The starting design is a nanobody modelled against a DUF2513 domain-containing protein from Pseudomonas.

Target sequence: MEIDWQLSRTILSALNELVPATRRDIDSGGLHNELKARGVKLGLTAHYLLTVDYLVKEGYINSAGAVGEEDGFPHPHHLMSGLTQTGKDKLKSLHN

Starting nanobody: EVQLVESGGGLVQAGGSLRLSCVASGIDISEAVMAWYRQPPGNERDWVATIVDESTYYADSVKGRFTVSRDNAKNTLYLQMNSLEPEDTATYYCWDVLNRIWGQGTLVTVSS

Co-folded model of the target and the binder:
């Protein structure tokens, strides 16, 4: 899967802001809704979900658990507790 | 607030067809991940089908017989059920995967 780093930067940036500010975990659906409410153009929903899943599996995002597998859904749905240190470093590198 | 309302259930003979509808409000179904589940009498809910963007996914037991689709203008999810068998008897539910919202269900009874 070729990674959409523009979308990845958007996801990482929003998580790094929202989780600390609210002190609450956010799931893939909640983040999707929040970004849409802010007017962010996220493209295809499956692509968004796959991008989130990639960022979790590569160790950029702390996931408290994947919830999508039990629903027969092929694109995992994560409960996210913020960025890892690797994720914060990656986000910083994407701003350059 | 998200609400999902199923309809179209009823009694049908084996080999027959039935189309279920799920009317959504509070969301834009074109951007949602929507699924159908069913709960046979005395059993747990089983996944049936999922639609996301232009892609559809089916449980092996219904593949080739059931088709999930949506009408974005009517904000409505459909399940077309063909070649029905008595084992398809269940209450059918639509499910908004990302918001985790269930509909109220519609009963389908397939008689032999």
């Amino acid at each position: 899967m070729e990674i959409d780093w523009q979308l990845s930067r958007t996801i990482l940036s929003a998580l790094n802001e929202l989780v600390p500010a609210t002190r609450r975990d956010i799931d893939s659906g909640g983040l999707h809704n929040e970004l849409k409410a802010r007017g962010v153009k996220l493209g295809l929903t499956a692509h968004y979900l796959l991008t989130v899943d990639y960022l979790v599996k590569e160790g950029y995002i702390n996931s408290a658990g994947a919830v999508g597998e039990e629903d027969g859904f092929p694109h995992p749905h994560h409960l996210m507790s913020g960025l890892t240190q690797t994720g914060k470093d990656k986000l910083k590198s994407l701003h350059n | 607030e998200v609400q999902l309302v199923e309809s179209g259930g009823g009694l049908v003979q084996a080999g027959g067809s039935l189309r279920l509808s799920c009317v959504a409000s509070g969301i834009d179904i074109s951007e949602a991940v929507m699924a159908w589940y069913r709960q046979p009498p005395g059993n747990e809910r089983d996944w049936v089908a999922t639609i996301v963007d232009e892609s559809t996914y089916y449980a092996d037991s219904v593949k080739g017989r059931f088709t999930v689709s949506r009408d974005n203008a009517k904000n409505t999810l459909y399940l077309q059920m063909n070649s029905l068998e008595p084992e398809d008897t269940a209450t059918y539910y639509c499910w908004d995967v990302l918001n985790r919202i269930w509909g109220q269900g519609t009963l389908v009874t397939v008689s032999s």

Numbering runs sequentially along each chain, with no antibody scheme. All structures here are computed, and each outcome reflects how well a predicted interface scores rather than any measurement.

The nanobody sits across two target helices and the neighbouring loops. In CDR1, Glu31 forms a salt bridge with the target's Lys36, and Val33 rests on its Phe73. In CDR2, Thr50 and Val52 also meet Phe73, Tyr57 lies against the target's Pro74, and Asp53 hydrogen-bonds to the backbone of its Thr45 and Ala46. In CDR3, Leu98 fits against the target's Gly29, Leu49 and His77, while Asn99 hydrogen-bonds to its Asn33. Framework residues Tyr37 and Trp47 hold the target's Asp71.

Each mutant is made from, and compared with, the best design so far, called the baseline. All mutations are in the nanobody.

## Mutant 1: positions 53 and 98

Changing aspartate 53 to glycine and leucine 98 to alanine is predicted to be strongly deleterious. No reliable pose emerges. Glycine has no side chain to bond with the target's Thr45 and Ala46, and alanine offers little to its Leu49, so either loss could be responsible.

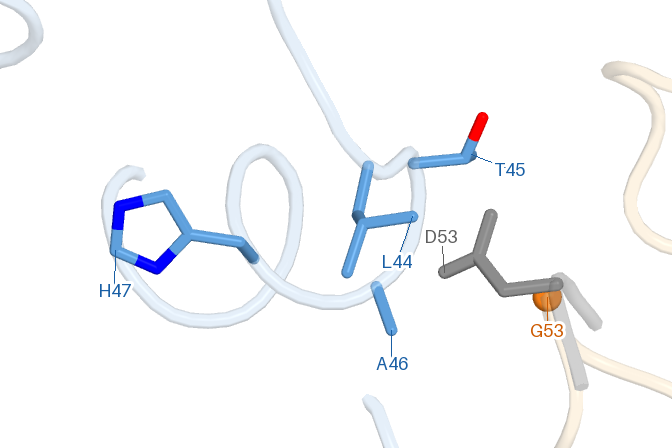
Aspartate 53 to glycine, overlaid on the baseline pose near target Leu44, Thr45 and Ala46, with the old side chain gray, the new one orange and target residues blue. Each close-up shows one of several predicted models, with close polar atoms joined by dashes; the text goes by what most predictions agree on, which may be fewer bonds.

## Mutant 2: positions 50 and 98

Threonine 50 to isoleucine with leucine 98 to phenylalanine is predicted to be neutral. Ile50 keeps the contact with the target's Phe73, while Phe98 trades the target's His77 for His32 and Thr45. Elsewhere, hydrogen bonds from Glu31 and Tyr37 disappear, possibly offsetting the wider packing. The baseline stays.

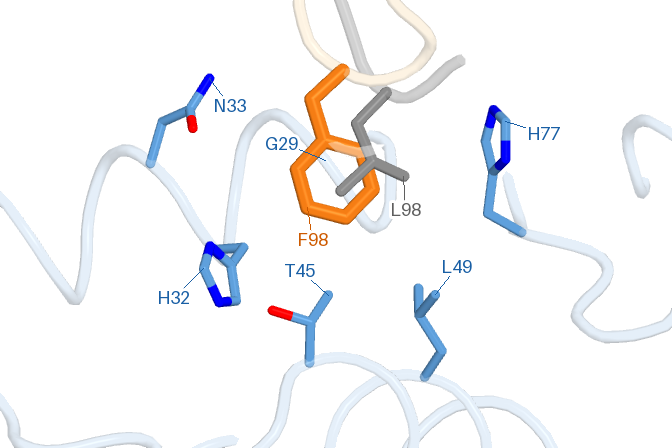
Leucine 98 to phenylalanine among target Gly29, His32, Thr45 and Leu49.

## Mutant 3: positions 31 and 98

For glutamate 31 to arginine plus leucine 98 to tyrosine, the predicted effect is strongly deleterious. The complex cannot be placed with confidence. Arginine puts a positive charge where glutamate paired with the target's Lys36, and tyrosine brings a hydroxyl toward its Leu49. Both are plausible liabilities.

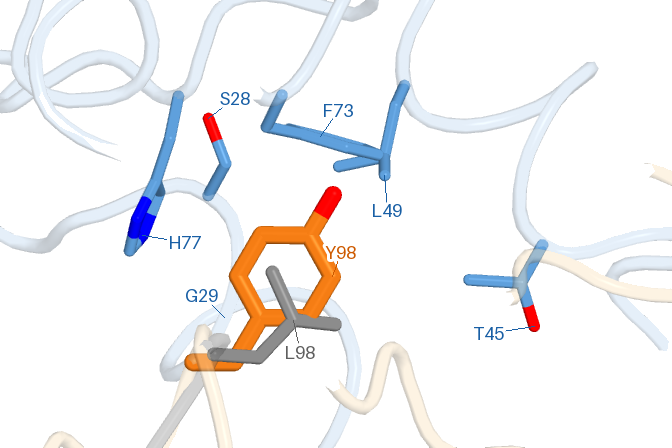
Leucine 98 to tyrosine, overlaid on the baseline pose near target Gly29, Leu49 and Phe73.

## Mutant 4: positions 50 and 53

Threonine 50 to asparagine and aspartate 53 to asparagine are together predicted to be severely deleterious. Again the pose is uncertain. Asn53 keeps aspartate's shape without its charge, which may weaken the bonds to the target's Thr45 and Ala46. A more polar residue at 50 could equally be unwelcome beside the target's Phe73.

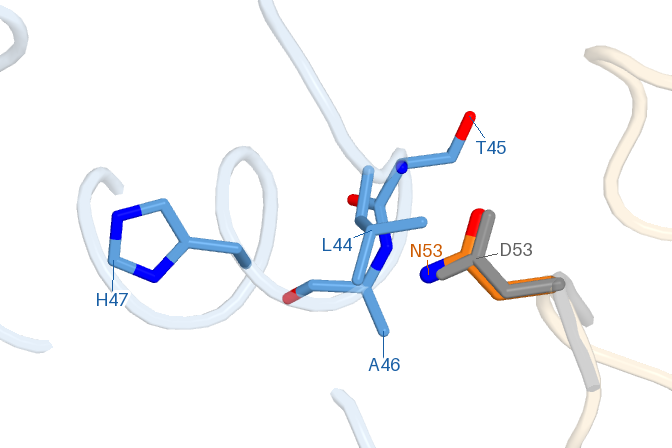
Aspartate 53 to asparagine, overlaid on the baseline pose beside target Leu44, Thr45 and Ala46.

## Mutant 5: position 98

Leucine 98 to methionine is predicted to be neutral. Methionine still meets the target's Gly29 and Leu49, and exchanges His77 for His32 and Thr45. One medium-sized hydrophobic side chain seems to serve as well as the other, and Leu98 remains.

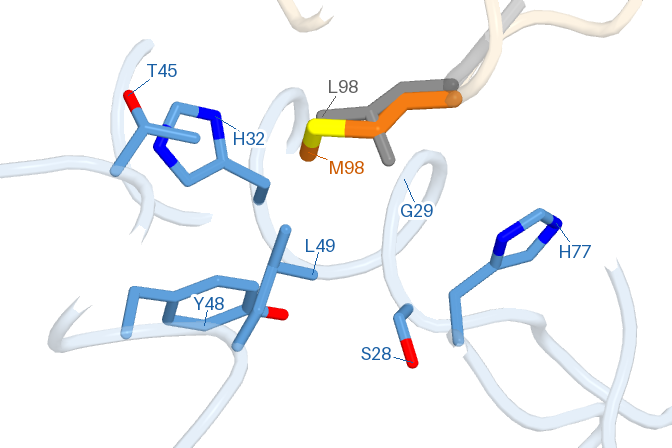
Leucine 98 to methionine among target Gly29, His32, Thr45 and Leu49.

## Mutant 6: positions 31 and 53

Combining glutamate 31 to glutamine with aspartate 53 to threonine is predicted to be strongly deleterious. The model finds no dependable arrangement. Two negative charges go at once, one paired with the target's Lys36 and one facing the backbone of its Thr45 and Ala46, so this mutant cannot separate their effects.

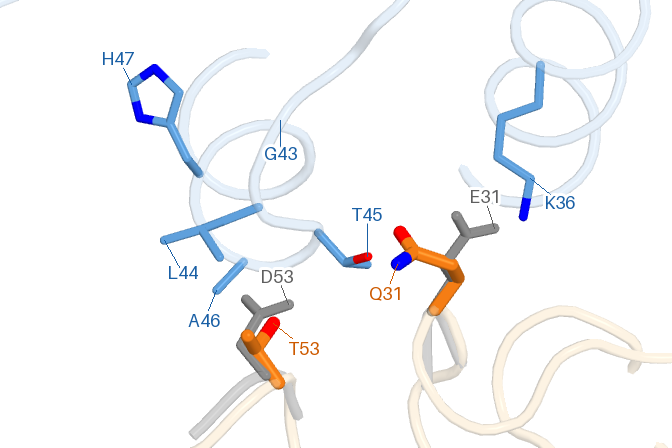
Glutamate 31 to glutamine and aspartate 53 to threonine, overlaid on the baseline pose near target Lys36, Thr45 and Ala46.

## Mutant 7: positions 95 and 98

Tryptophan 95 to histidine, paired with leucine 98 to tyrosine, is predicted to be deleterious. The pose is too uncertain to yield contacts. Trp95 only grazes the target's Asp71 in the baseline, though it may support the nanobody's own structure. Both Tyr98 mutants fare poorly, but neither isolates that mutation.

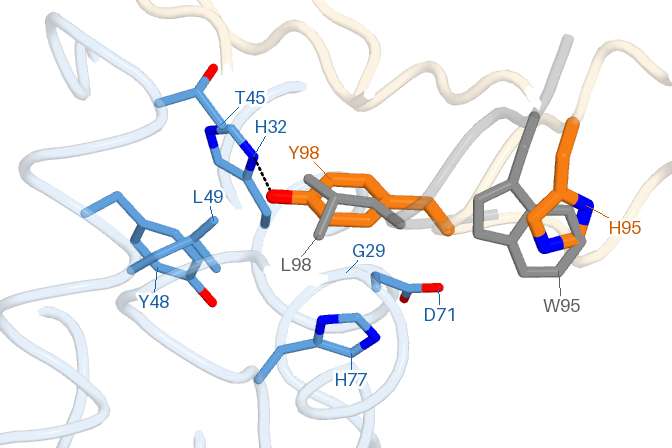
Tryptophan 95 to histidine and leucine 98 to tyrosine near target Gly29, Leu49 and Asp71.

## Mutant 8: position 31

Glutamate 31 to threonine is predicted to be beneficial. The salt bridge to the target's Lys36 becomes a hydrogen bond, the backbone bond to its Thr45 persists, and the nanobody's Tyr57 gains contact with target Gly72. The shorter side chain may let the loop sit more comfortably, although the contacts do not fully explain the gain. Thr31 enters the baseline.

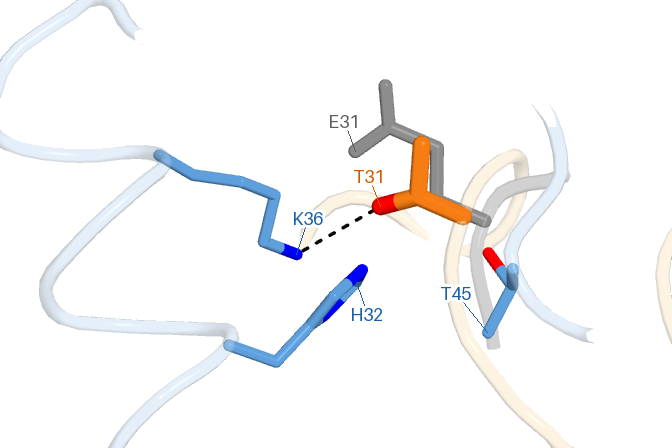
Glutamate 31 to threonine beside target His32, Lys36 and Thr45.

## Mutant 9: position 53

On its own, aspartate 53 to threonine is predicted to be strongly deleterious. This one mutation leaves no trustworthy pose, and could account for mutant 6. Backbone NH groups at the start of a helix, as around the target's Thr45 and Ala46, are good partners for a carboxylate. Losing that pairing would fit the poor results with glycine and asparagine too.

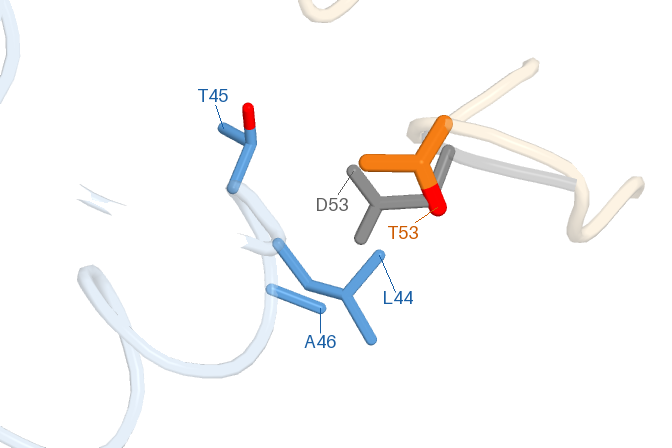
Aspartate 53 to threonine, overlaid on the baseline pose beside target Leu44, Thr45 and Ala46.

## Mutant 10: position 98

The prediction for leucine 98 to glutamine is deleterious. Glutamine keeps the target's Gly29 and hydrogen-bonds to its His32, but lets go of Leu49 and His77. The nanobody's Arg100 also leaves target Val67. A polar bond apparently does not repay the lost hydrophobic packing.

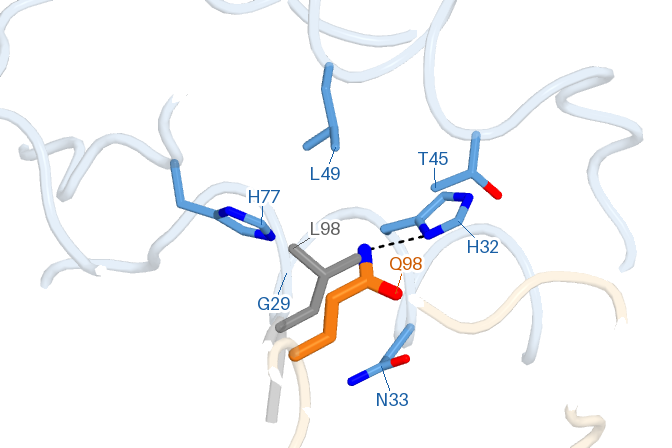
Leucine 98 to glutamine near target Gly29, His32 and Leu49.

## Mutant 11: positions 31 and 100

Threonine 31 to glutamine with arginine 100 to lysine is predicted to be neutral. Gln31 retains the backbone bond to the target's Thr45 but loses the bond to Lys36, and Tyr57 slips off target Gly72. Position 100 exchanges packing on the target's Val67 for a salt bridge with its Asp27. These changes may cancel, and neither mutation is kept.

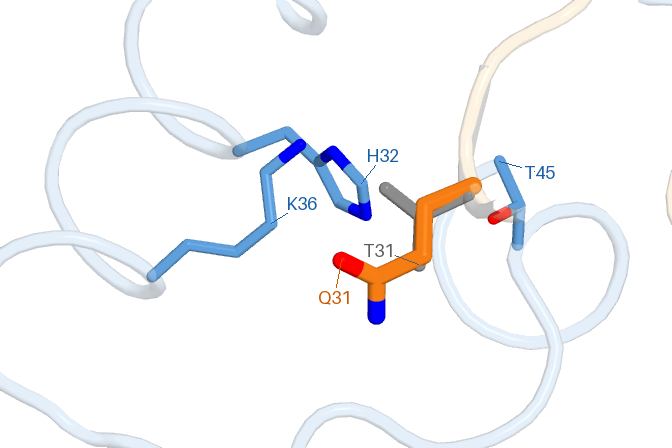
Threonine 31 to glutamine beside target His32, Lys36 and Thr45.

## Mutant 12: positions 97 and 98

Valine 97 to tyrosine together with leucine 98 to phenylalanine is predicted to be beneficial. Where valine touched the target's Asp71 and Phe73, Tyr97 lies against Glu70 and Phe73 and hydrogen-bonds to the Asp71 backbone. Phe98 gives up the target's His77 but spans its Gly29, His32, Thr45, Leu49 and Phe73.

The nanobody's Tyr37 switches to the Asp71 backbone as Trp47 and Thr50 lose their bonds there, and its Asp28 and Thr31 gain contacts with target Lys36. The two rings probably fill the space around Phe73 better, though neither can take sole credit. Both join the baseline.

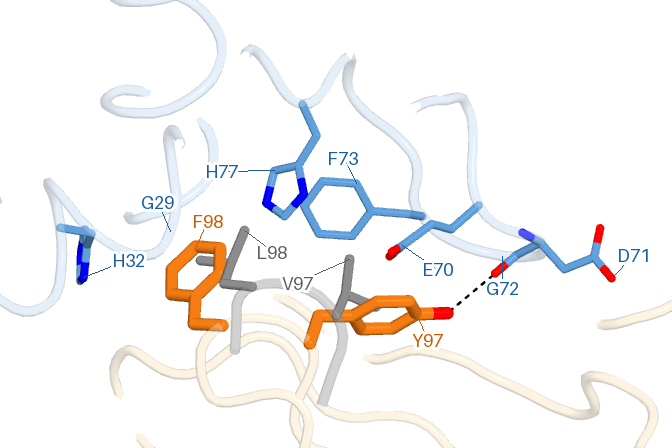
Valine 97 to tyrosine and leucine 98 to phenylalanine near target Gly29, His32, Glu70, Asp71 and Phe73.

## Mutant 13: position 33

Mutating valine 33 to leucine is predicted to be deleterious. Leucine touches the target's Phe73 just as valine does, while Thr31 stops packing against target Lys36. The extra bulk gains no new partner and may push CDR1 out of place.

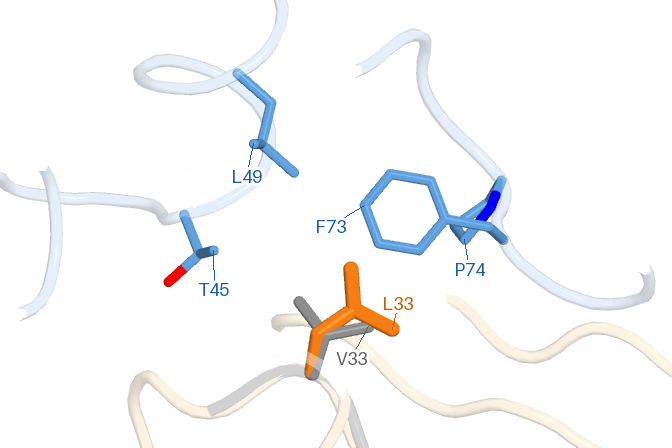
Valine 33 to leucine near target Thr45, Leu49 and Phe73.

## Mutant 14: positions 31 and 97

Threonine 31 to aspartate plus tyrosine 97 to leucine is predicted to be deleterious. Asp31 forms a salt bridge with the target's Lys36, but the nanobody's Asp28 loses its own. Leu97 keeps the target's Phe73 and adds His77 while losing Glu70 and the Asp71 backbone bond. Tyr37 and Thr50 also lose bonds to that loop. A looser hold there is a likely cause, though Asp31 may contribute.

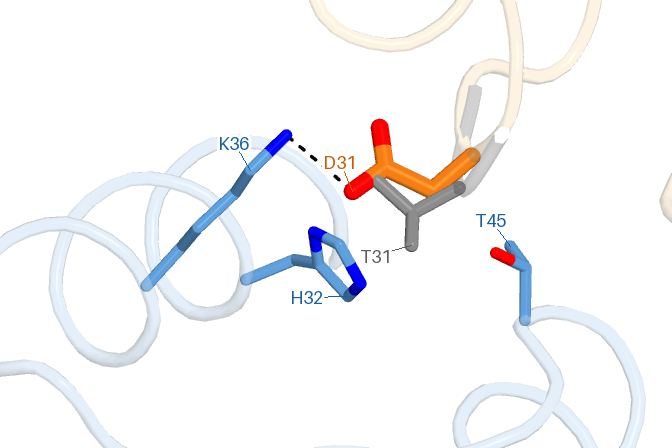
Threonine 31 to aspartate beside target His32, Lys36 and Thr45.

## Mutant 15: positions 32 and 99

With alanine 32 to aspartate and asparagine 99 to tyrosine, the predicted effect is beneficial. Ala32 had no lasting target contact, whereas Asp32 takes over the salt bridge to the target's Lys36 from Asp28, which now makes a backbone bond to it. Tyr99 lays its ring against the target's Asn33 in place of a hydrogen bond, and Asp53 gains another bond to target Thr45. A better-placed charge, a broader surface or both may explain the gain. The baseline adopts both mutations.

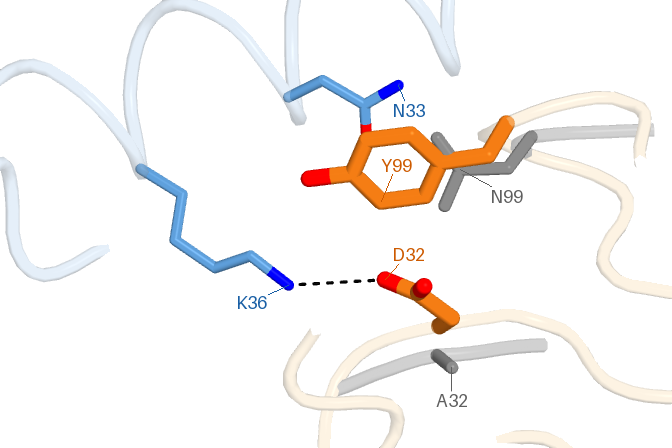
Alanine 32 to aspartate and asparagine 99 to tyrosine beside target Asn33 and Lys36.

## Mutant 16: position 98

Phenylalanine 98 to methionine is predicted to be deleterious. Methionine keeps the target's Gly29 and His32 and the backbone bond to Asn33, but no longer reaches Thr45, Leu49 or Phe73. Thr50 and Asp53 each lose a hydrogen bond. Although methionine matched leucine earlier, it seems unable to replace the broad ring in this setting.

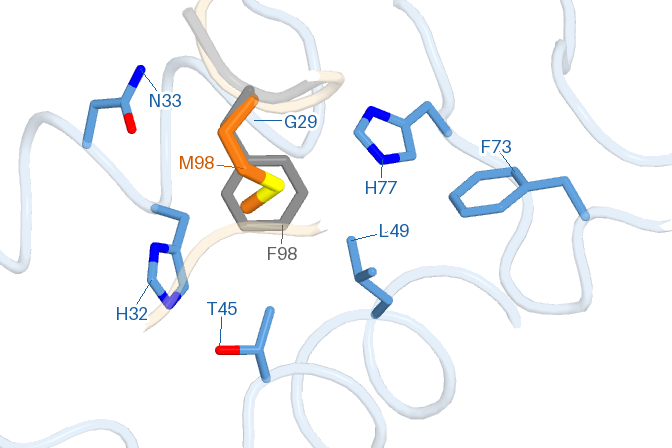
Phenylalanine 98 to methionine among target Gly29, His32, Thr45, Leu49 and Phe73.

## Mutant 17: positions 31 and 99

Threonine 31 to proline with tyrosine 99 to arginine is predicted to be strongly deleterious. Pro31 rests on the target's His32 and Lys36 but lacks threonine's hydrogen bond to the lysine, and Asp28 and Asp32 lose their bonds to it too. Arg99 only brushes target Asn33. Proline may distort CDR1, or arginine may be unwelcome near Lys36. Regained framework bonds to target Asp71 do not compensate.

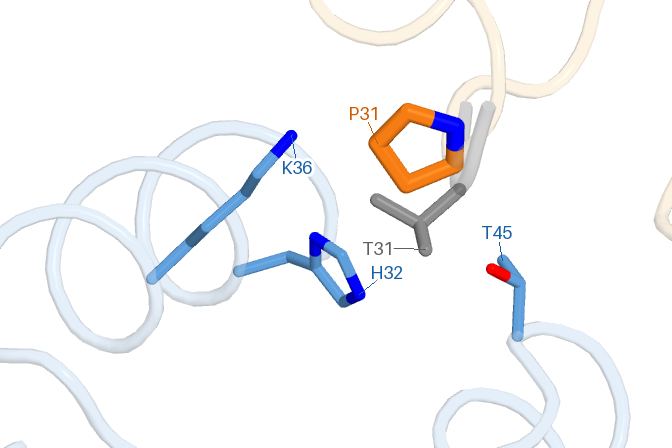
Threonine 31 to proline beside target His32, Lys36 and Thr45.

## Mutant 18: position 98

Replacing phenylalanine 98 with valine is predicted to be severely deleterious. No convincing pose remains. Valine is hydrophobic, but probably too short to bridge from the target's Gly29 and His32 to its Leu49 and Phe73.

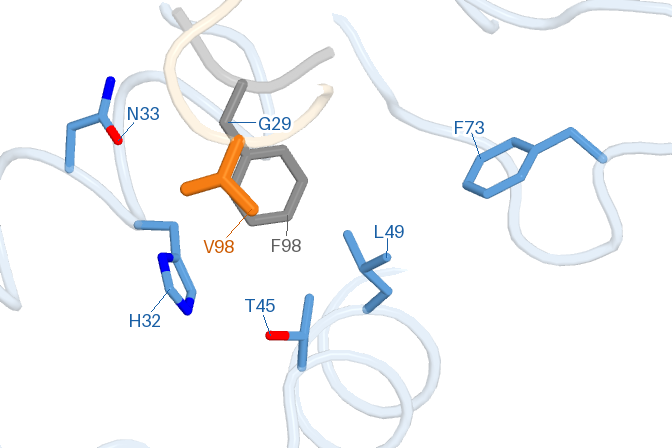
Phenylalanine 98 to valine near target Gly29, His32, Leu49 and Phe73.

## Mutant 19: position 97

Tyrosine 97 to phenylalanine is predicted to be neutral. The ring stays against the target's Glu70 and Phe73 and adds Gly72, while the bond to the Asp71 backbone disappears. This suggests that the ring matters more than the hydroxyl. Tyr97 is retained.

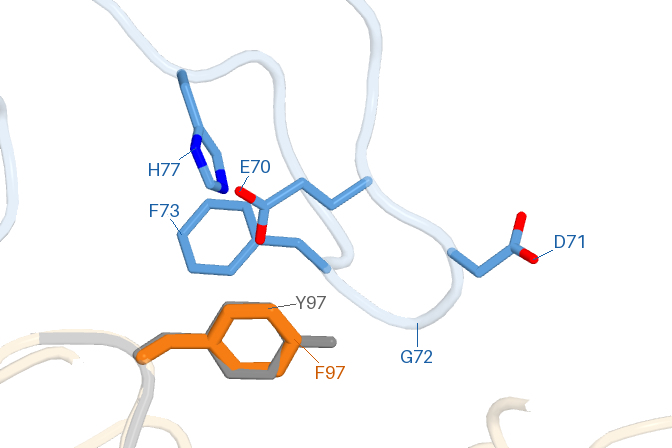
Tyrosine 97 to phenylalanine near target Glu70, Asp71, Gly72 and Phe73.

## What the predictions favor

The best design is mutant 15, which carries Thr31, Asp32, Tyr97, Phe98 and Tyr99. Its interface is confidently modelled and predicted to be far better than that of the start.

Final nanobody: EVQLVESGGGLVQAGGSLRLSCVASGIDISTDVMAWYRQPPGNERDWVATIVDESTYYADSVKGRFTVSRDNAKNTLYLQMNSLEPEDTATYYCWDYFYRIWGQGTLVTVSS

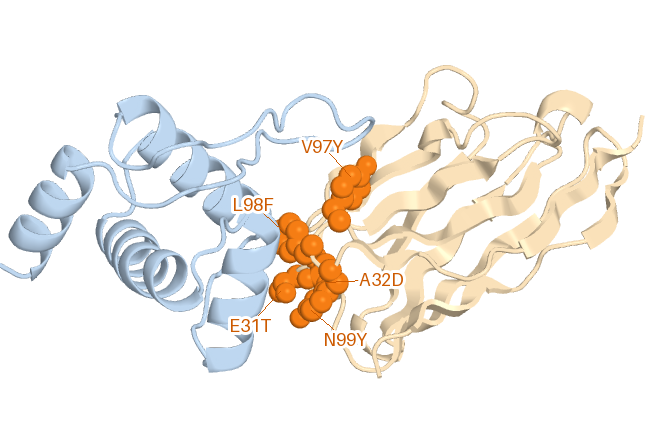
The final complex, with the target pale blue, the nanobody pale orange and side chains that differ from the start as orange spheres.

The predictions favor aspartate at nanobody position 53, facing the backbone of the target's Thr45 and Ala46. Every mutant that replaces it loses a reliable pose, although only threonine is tested alone. Position 98 favors a large hydrophobic side chain, with phenylalanine best in the final setting, where it reaches from the target's Gly29 to its Leu49 and Phe73. An aromatic ring at 97, with or without a hydroxyl, and a compact valine at 33 complete the packing around Phe73.

Near the target's Lys36 and Asn33, the predictions favor threonine at 31 and the combination of aspartate at 32 with tyrosine at 99. Framework Tyr37 and Trp47 contact the target's Asp71 loop but are never varied.

The clearest things to avoid are replacing Asp53, putting a small or polar residue at 98, and enlarging Val33 to leucine. Arginine or proline at 31, leucine at 97, tyrosine at 98 and arginine at 99 also appear unfavorable, but each is seen only alongside a second mutation.